The target was a DUF2867 domain-containing protein from an unclassified Arcobacter. Its site was a largely hydrophobic surface of helices, strands and loops, rich in aromatic residues and methionine, with a few polar and charged groups.

Target sequence: MLMNKVNISKTKASQDSLVYNSFNKIDYRDAFKMEYIKDTFQNIDEYAKIYFLSQPTWLRLISMNTISKQKIVDSIKQSNFQIDSNIGSWKIFTRNDKEIVFGDSMGFLDYRFSMRLDKTQTDDIEVSTVIKLNGLMGKYYFAGVRLMHTKFVIISLQNVFNSIK

Starting minibinder, 66 residues: DDDDEDVEELEELLQEVLEAIAEETGDDELYRAAAAFARFLIRMARANKKNRREIKRAVRAFFGPF

Predicted structure:
């Protein structure tokens, strides 16, 4: 069965997104929305849970540093998506009832990844990324990764769509 | 030497990721981009011992959020 292609588009993070407060200087930012899913998720936590559990093993390996789906399931239970807890290697830095901001710090690069669902204005789900580069190694590293990042985000949203159909 | 072993471990990890991308996505453009980036990382790690720790740390997160 071929995976159905869903309408995923590049956009700007919503104006009230928590992601804008991530860094004093943002070196790179992007956002994507998937316009399909109306009333599929009751709240942001349900969306985030499905996001983490819908990804194939290779995406878990390169983004969350684990091949184990069960480890992610256990992380979600322990975290309950609370600030300062972790889902795998992704720490939760801030949240509200519409949005959870995850991230990590790698020395030469810091990132935040936002998952957002605002049912009061739209039925779209939204993800956004902001990145702070620390020195030349960060610049070179991200210059190489940038194209792949875009493709991986789109693939990850396609996986969410396919898991809830 | 521990530094040489770190580079070999990095090569093995990157090869496993490349194989997964090929098998799971079938996306030749993505595979070629990832392979080129992997070769770049290995060259940087071999060329400069000081960069190895930073590259090793980056590879554990590999793409960050992606």
């Amino acid at each position: 069965m071929l995976m159905n292609k869903v309408n995923i588009s590049k956009t700007k993070a919503s104006q009230d997104s928590l992601v804008y407060n991530s860094f004093n200087k943002i070196d790179y930012r992007d956002a994507f929305k998937m316009e399909y899913i109306k009333d599929t998720f009751q709240n942001i936590d349900e969306y985030a849970k499905i996001y983490f559990l819908s990804q194939p093993t290779w995406l878990r390996l390169i983004s969350m540093n684990t091949i184990s789906k069960q480890k992610i399931v256990d992380s979600i239970k322990q975290s309950n998506f609370q600030i300062d807890s972790n889902i795998g290697s992704w720490k939760i830095f801030t949240r509200n009832d519409k949005e959870i901001v995850f991230g990590d710090s790698m020395g030469f690069l810091d990132y935040r990844f936002s998952m957002r669902l605002d049912k009061t204005q739209t039925d779209d789900i939204e993800v956004s990324t902001v990145i702070k580069l620390n020195g030349l190694m960060g610049k070179y590293y991200f210059a190489g990764v940038r194209l792949m990042h875009t493709k991986f985000v789109i693939i990850s949203l396609q996986n969410v769509f396919n898991s809830i159909k | 030497d521990d530094d040489d072993e770190d580079v070999e471990e990095l090569e093995e990890l990157l090869q496993e990721v490349l194989e997964a991308i090929a098998e799971e996505t079938g996306d030749d453009e993505l595979y070629r981009a990832a392979a080129a980036f992997a070769r770049f990382l290995i060259r940087m790690a071999r060329a400069n011992k000081k960069n190895r720790r930073e590259i090793k740390r980056a590879v554990r997160a590999f793409f960050g959020p992606f």

Initially, the binder's helix 1 lay against target W58 and I62, helix 2 ran along target Y140 to F152, helix 3 met target F108, and the C-terminal loop reached target W90 and H149. All structures and outcomes described here were computed predictions, and none was tested experimentally.

In step 1, D27W and F66S were predicted to loosen the binder's hold, and the starting design remained the running best. Both were loop positions: D27 had formed a salt bridge with target K151, and F66 had rested against target L59, H149, F152 and V153. The variant could not be placed reliably, so the responsible mutation was unclear.

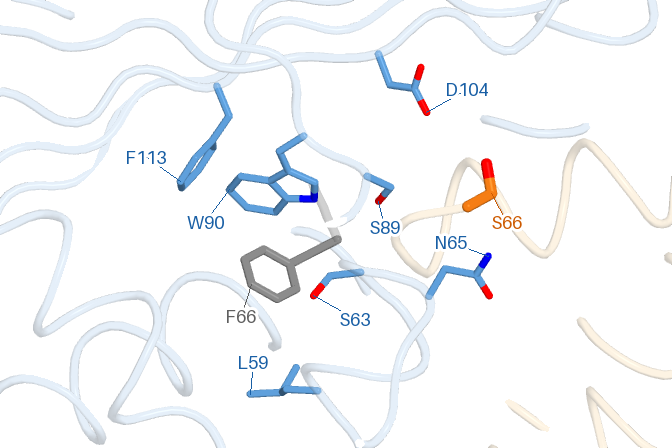
F66S laid onto the earlier pose near target L59, S63 and W90, with the old side chain gray, the new one orange and target residues blue. In every panel, a dashed line is a polar contact in that particular model; only those that persist from model to model count as bonds in the text.

In step 2, the sequence containing A34F, N51Y and E54Q bound far more tightly in the model and became the running best. On helix 2, A34 had only grazed target M148, whereas F34 reached target I62 and F152. Loop residue 51 gained a steady partner in target M137, while Q54 on helix 3 stayed against target F108. Binder D27 lost its salt bridge. Added hydrophobic burial plausibly drove the gain, although no mutation was tested alone.

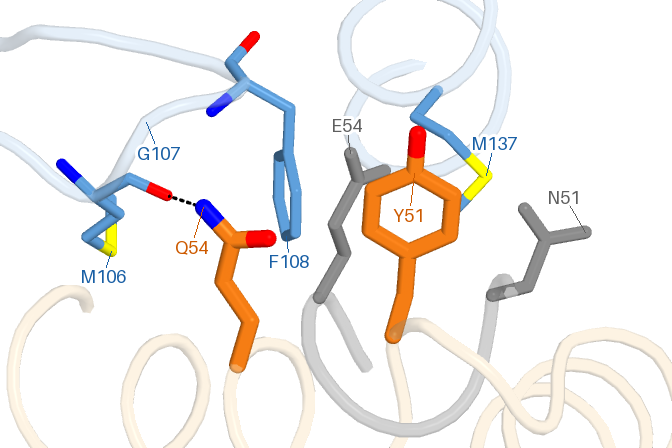
E54Q and N51Y with target M106, G107, F108 and M137.

In step 3, predicted binding of the F62N variant was essentially unchanged, and the mutation was not kept. Loop residue F62 had filled a pocket including target M106, L109, Y111, I131 and F142. Asparagine retained only target Y111 from that pocket but hydrogen-bonded to it and to target D104, which may have offset the lost packing.

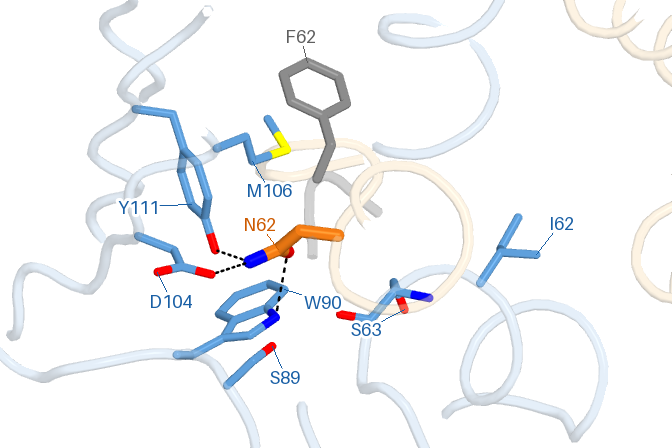
F62N with target W90, D104, M106 and Y111.

In step 4, the A58L variant was predicted to bind worse than the running best and was dropped. A58 on helix 3 had sat against target M106, F108 and Y141, with a backbone hydrogen bond to the tyrosine. Leucine added contact with target L109 but lost that bond, suggesting that extra bulk disturbed a close fit.

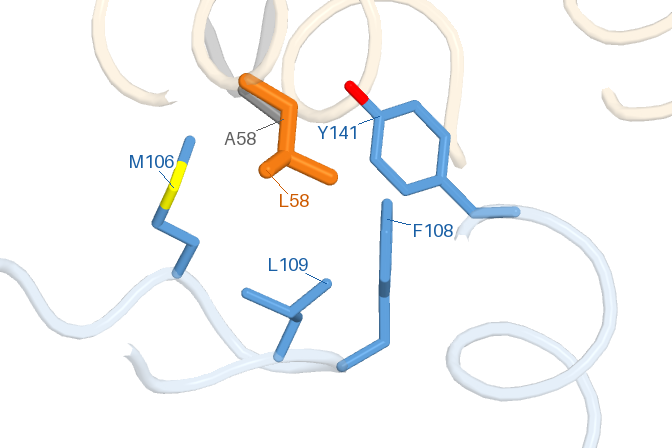
A58L with target M106, F108, L109 and Y141.

In step 5, A58M with F63W hindered modelled binding, and neither was retained. Like leucine, M58 reached target L109 and lost the hydrogen bond to target Y141. In the terminal loop, W63 kept target F152 but exchanged target H149 for I62 and M148. Crowding at position 58 was again plausible, though the tryptophan could also have contributed.

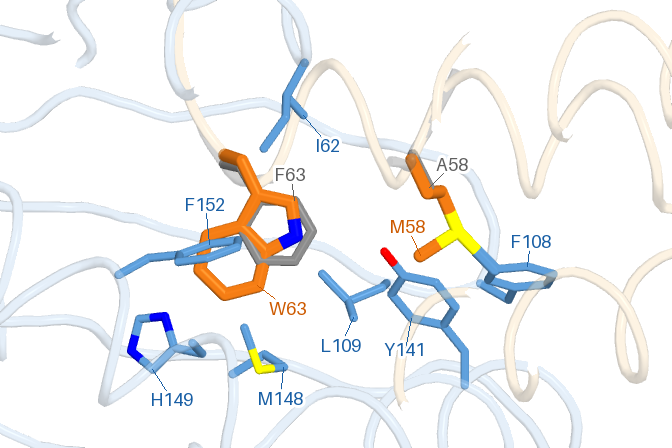
F63W and A58M with target I62, F108, Y141 and F152.

Step 6 paired E24V with F40A; the predicted consequence was a loss of binding, and the running best stood. E24 on helix 1 had touched target T57, whereas valine only brushed target W58. F40 on helix 2 had covered target G144, while alanine found no steady partner. A glycine leaves room on a helix surface that a large ring can fill, but the binder also shifted, obscuring each mutation's share.

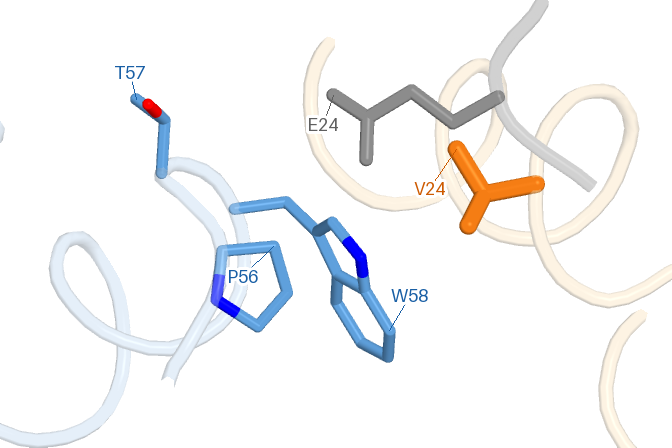
E24V with target P56, T57 and W58.

In step 7, A33E tightened the predicted hold and was carried forward. A33 on helix 2 had scarcely reached target M148 and K151. Glutamate lay against the lysine and formed a salt bridge with it. With no other mutation present, this pairing of opposite charges was the likely source of the gain.

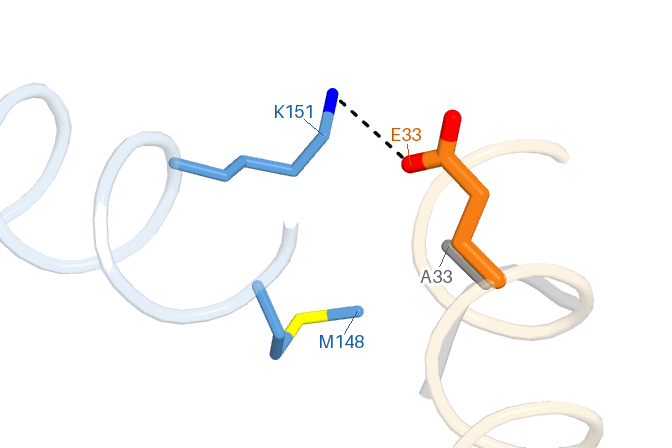
A33E with target M148 and K151.

In step 8, the sequence containing L13I, P65Y and F66M was computed to bind far more loosely and was discarded. On helix 1, I13 largely lost leucine's contacts with target I62 and M64. In the terminal loop, Y65 kept target W90 but lost target F52, I87 and the hydrogen bonds to target S89. F66 had by now settled among target F52, I72, S75 and I87, whereas M66 lay near target L59 and F152, without the former backbone hydrogen bonds. Rearrangement of the tail probably contributed to the loss.

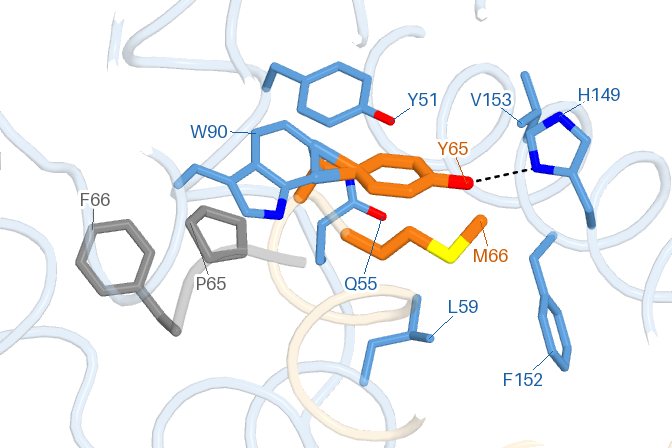
F66M and P65Y, with the old binder laid onto the new pose, near target L59, W90 and F152.

In step 9, predicted binding of the Y51T variant was impaired, so tyrosine stayed. Both residues touched target M137, and the contacts did not clearly explain the difference. A broad aromatic ring may have covered the methionine better than the short threonine could.

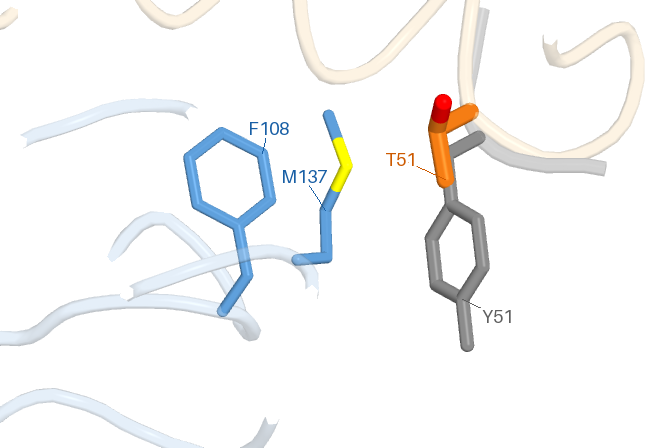
Y51T with target F108 and M137.

In step 10, the variant with A61E and F66Y was expected to bind worse than the running best and was set aside. E61 on helix 3 preserved the backbone hydrogen bonds to target W90 and Y111 but brought a negative charge close to target D104. Y66 hydrogen-bonded to the backbone of target F52 while losing phenylalanine's contacts with target S75, I87 and G88. Charge repulsion, the repositioned ring or both could have been responsible.

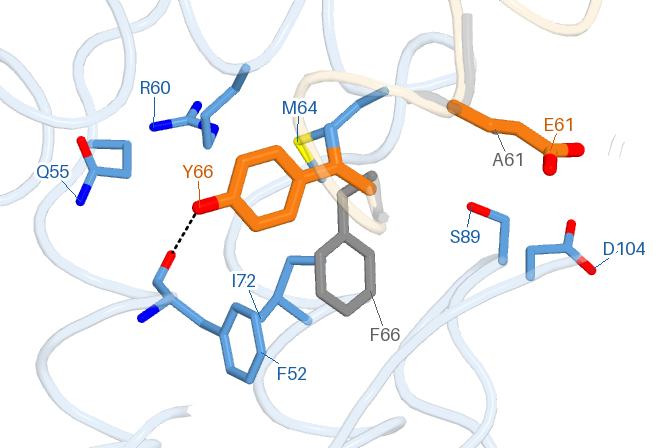
F66Y and A61E with target F52, I72, S89 and D104.

In step 11, A58K with F63M hindered predicted binding, and both were dropped. K58 exchanged target F108 for Y111, bringing a long, charged side chain into largely nonpolar surroundings. F63 had spanned target I62, V145, H149 and F152, of which methionine kept only the last. The binder shifted as well, and either mutation might have spoiled the fit.

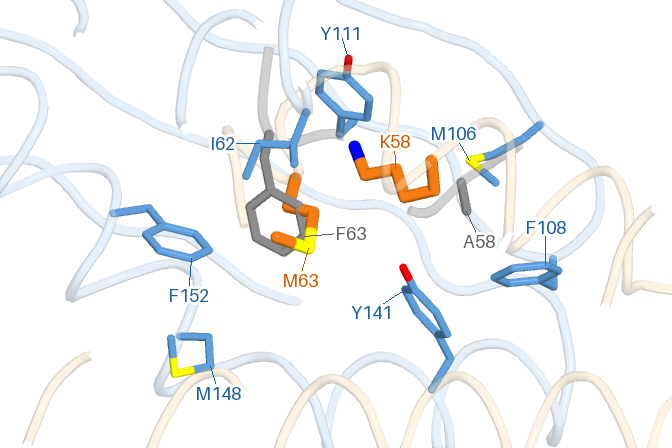
F63M and A58K with target M106, Y111, Y141 and F152.

Step 12 combined F37T with N48H; the computed consequence was a gain in binding, giving a new running best. On helix 2, T37 kept target V145 but gave up target M148, while loop residue H48 touched target M137 as asparagine had. Elsewhere, binder F34 gained target M148, binder F40 gained target Y141, and binder T25 gained target W58. The smaller residue at 37 may have let its neighbours settle closer, but its effect was not separated from that of the histidine.

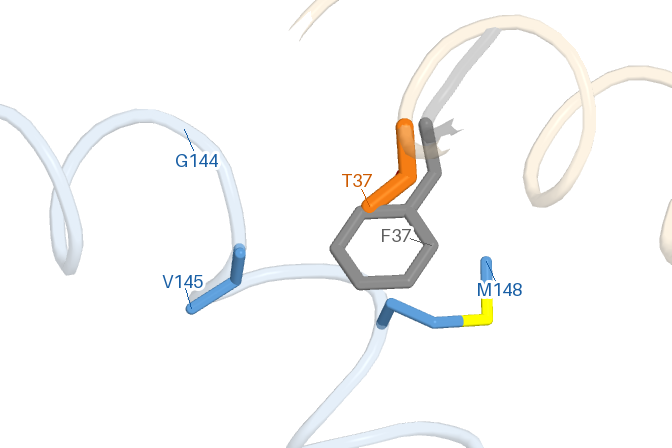
F37T with target G144, V145 and M148.

In step 13, Q54N and F63L left the modelled hold looser and were not adopted. N54 still lay against target F108, but its hydrogen bond moved from that residue's backbone to the backbone of target M106. L63 retained target F152 while losing target I62, V145, M148 and H149. As with methionine, the reduced coverage suggested that this patch suited a phenyl ring, though the shorter amide at 54 may also have mattered.

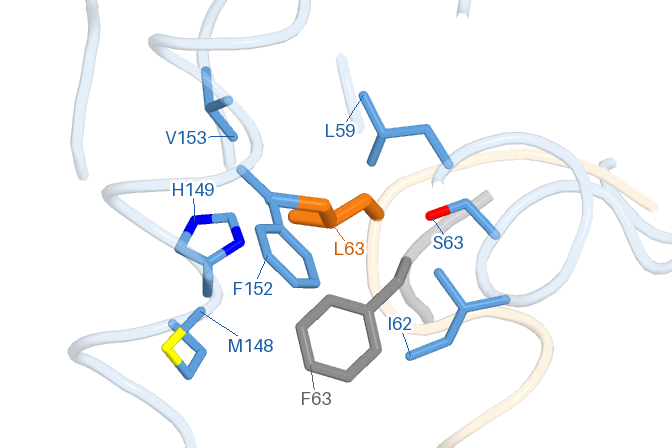
F63L with target I62, M148, H149 and F152.

In step 14, the sequence containing R60Y and P65V was predicted to bind about as tightly as the running best, which stayed in place. R60 on helix 3 had lain against target S63 and M64 and hydrogen-bonded to target N65. P65 had met target F52, I87 and W90 and bonded to the backbone of target S89. Both replacements made only glancing contact, so the contacts did not explain the even outcome.

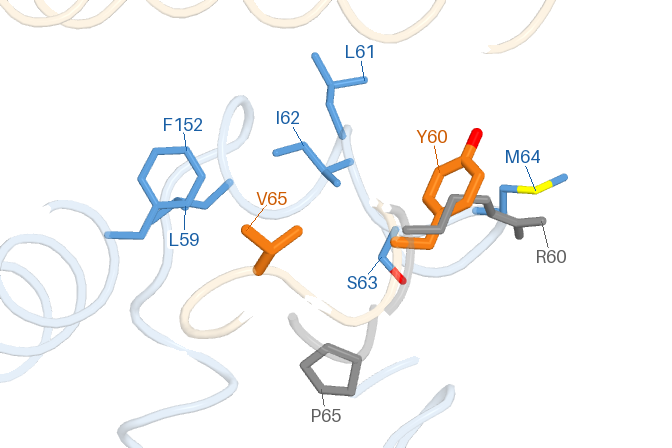
P65V and R60Y, with the old binder laid onto the new pose, near target L59, S63 and M64.

In step 15, computed binding of the variant with F62E and F66L was roughly unchanged, and neither mutation was kept. E62 held only target Y111 and F142 from its pocket, and L66 touched target F52 and S63 without reaching target I72 or I87. Helix 1 gained contacts with target T57, W58 and L61, perhaps in compensation. The many contacts of these two phenylalanines evidently did not make them indispensable.

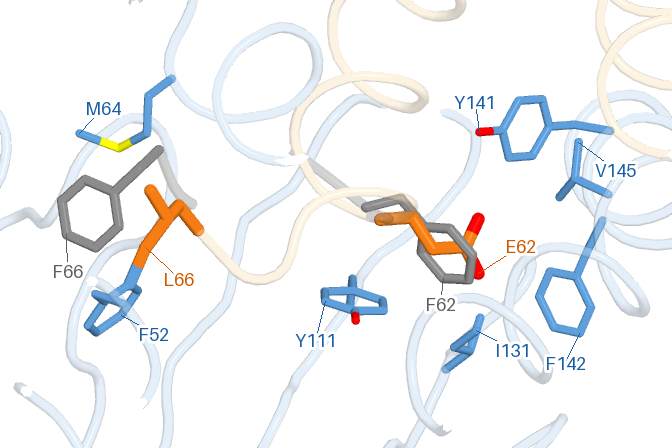
F66L and F62E, with the old binder laid onto the new pose, near target F52, Y111 and F142.

In step 16, the variant with E16R and A61S was predicted to bind better than the running best and replaced it. Position 16 on helix 1 only skimmed target L61, before and after. S61 preserved the backbone hydrogen bonds to target W90 and Y111 and added side-chain bonds to target S89 and D104. A small, neutral hydroxyl plausibly suited the aspartate better than glutamate had, although the charge reversal at 16 could also have helped.

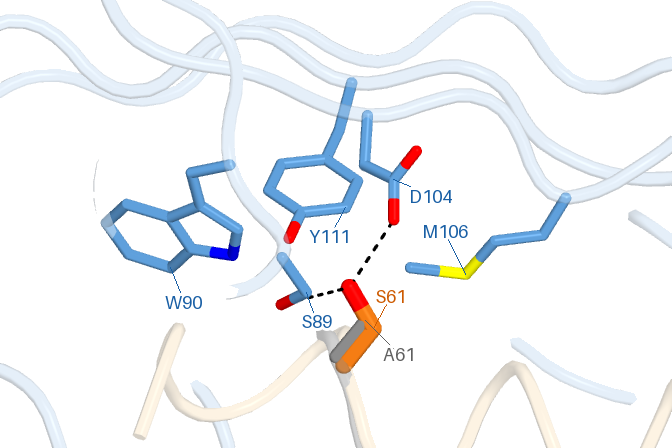
A61S with target S89, W90, D104 and Y111.

The best design overall carried E16R, A33E, A34F, F37T, N48H, N51Y, E54Q and A61S. It was predicted to bind far better than the starting design, and its interface was modelled with confidence.

Final sequence: DDDDEDVEELEELLQRVLEAIAEETGDDELYREFAATARFLIRMARAHKKYRRQIKRAVRSFFGPF

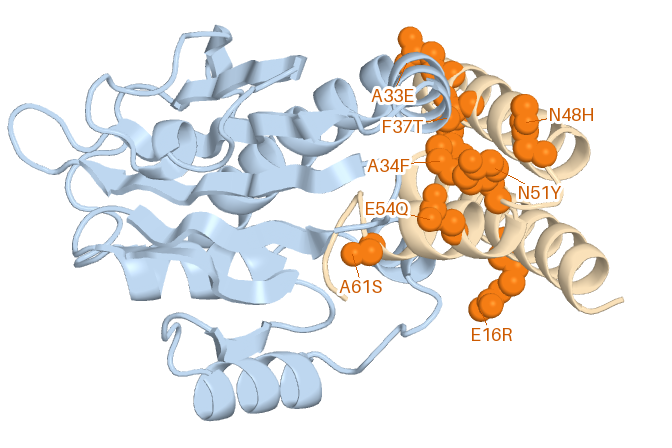
The final complex, with the target pale blue, the binder pale orange and side chains that differ from the start as orange spheres.

The predictions favored broad hydrophobic coverage with a few well-matched polar groups. Helix 1 covered target W58 and I62, binder F34 and F63 shared target M148 and F152, binder F40 lay over target G144, and binder Y51 met target M137. Single mutations supported tyrosine over threonine at 51, glutamate at 33 opposite target K151, and a small alanine at 58 against target Y141. Phenylalanine at 34, glutamine at 54, threonine at 37, histidine at 48 and a hydrogen-bonding serine at 61 were favored only as parts of combinations.

The predictions disfavored bulk at binder position 58. Less directly, since other mutations accompanied them, they also weighed against replacing F63, removing the ring at 40, placing an acid at 61 beside target D104, and combining L13I, P65Y and F66M. Binder positions 60, 62, 65 and 66 tolerated some substitutions despite their contacts, although most variants that altered F66 were predicted to bind worse.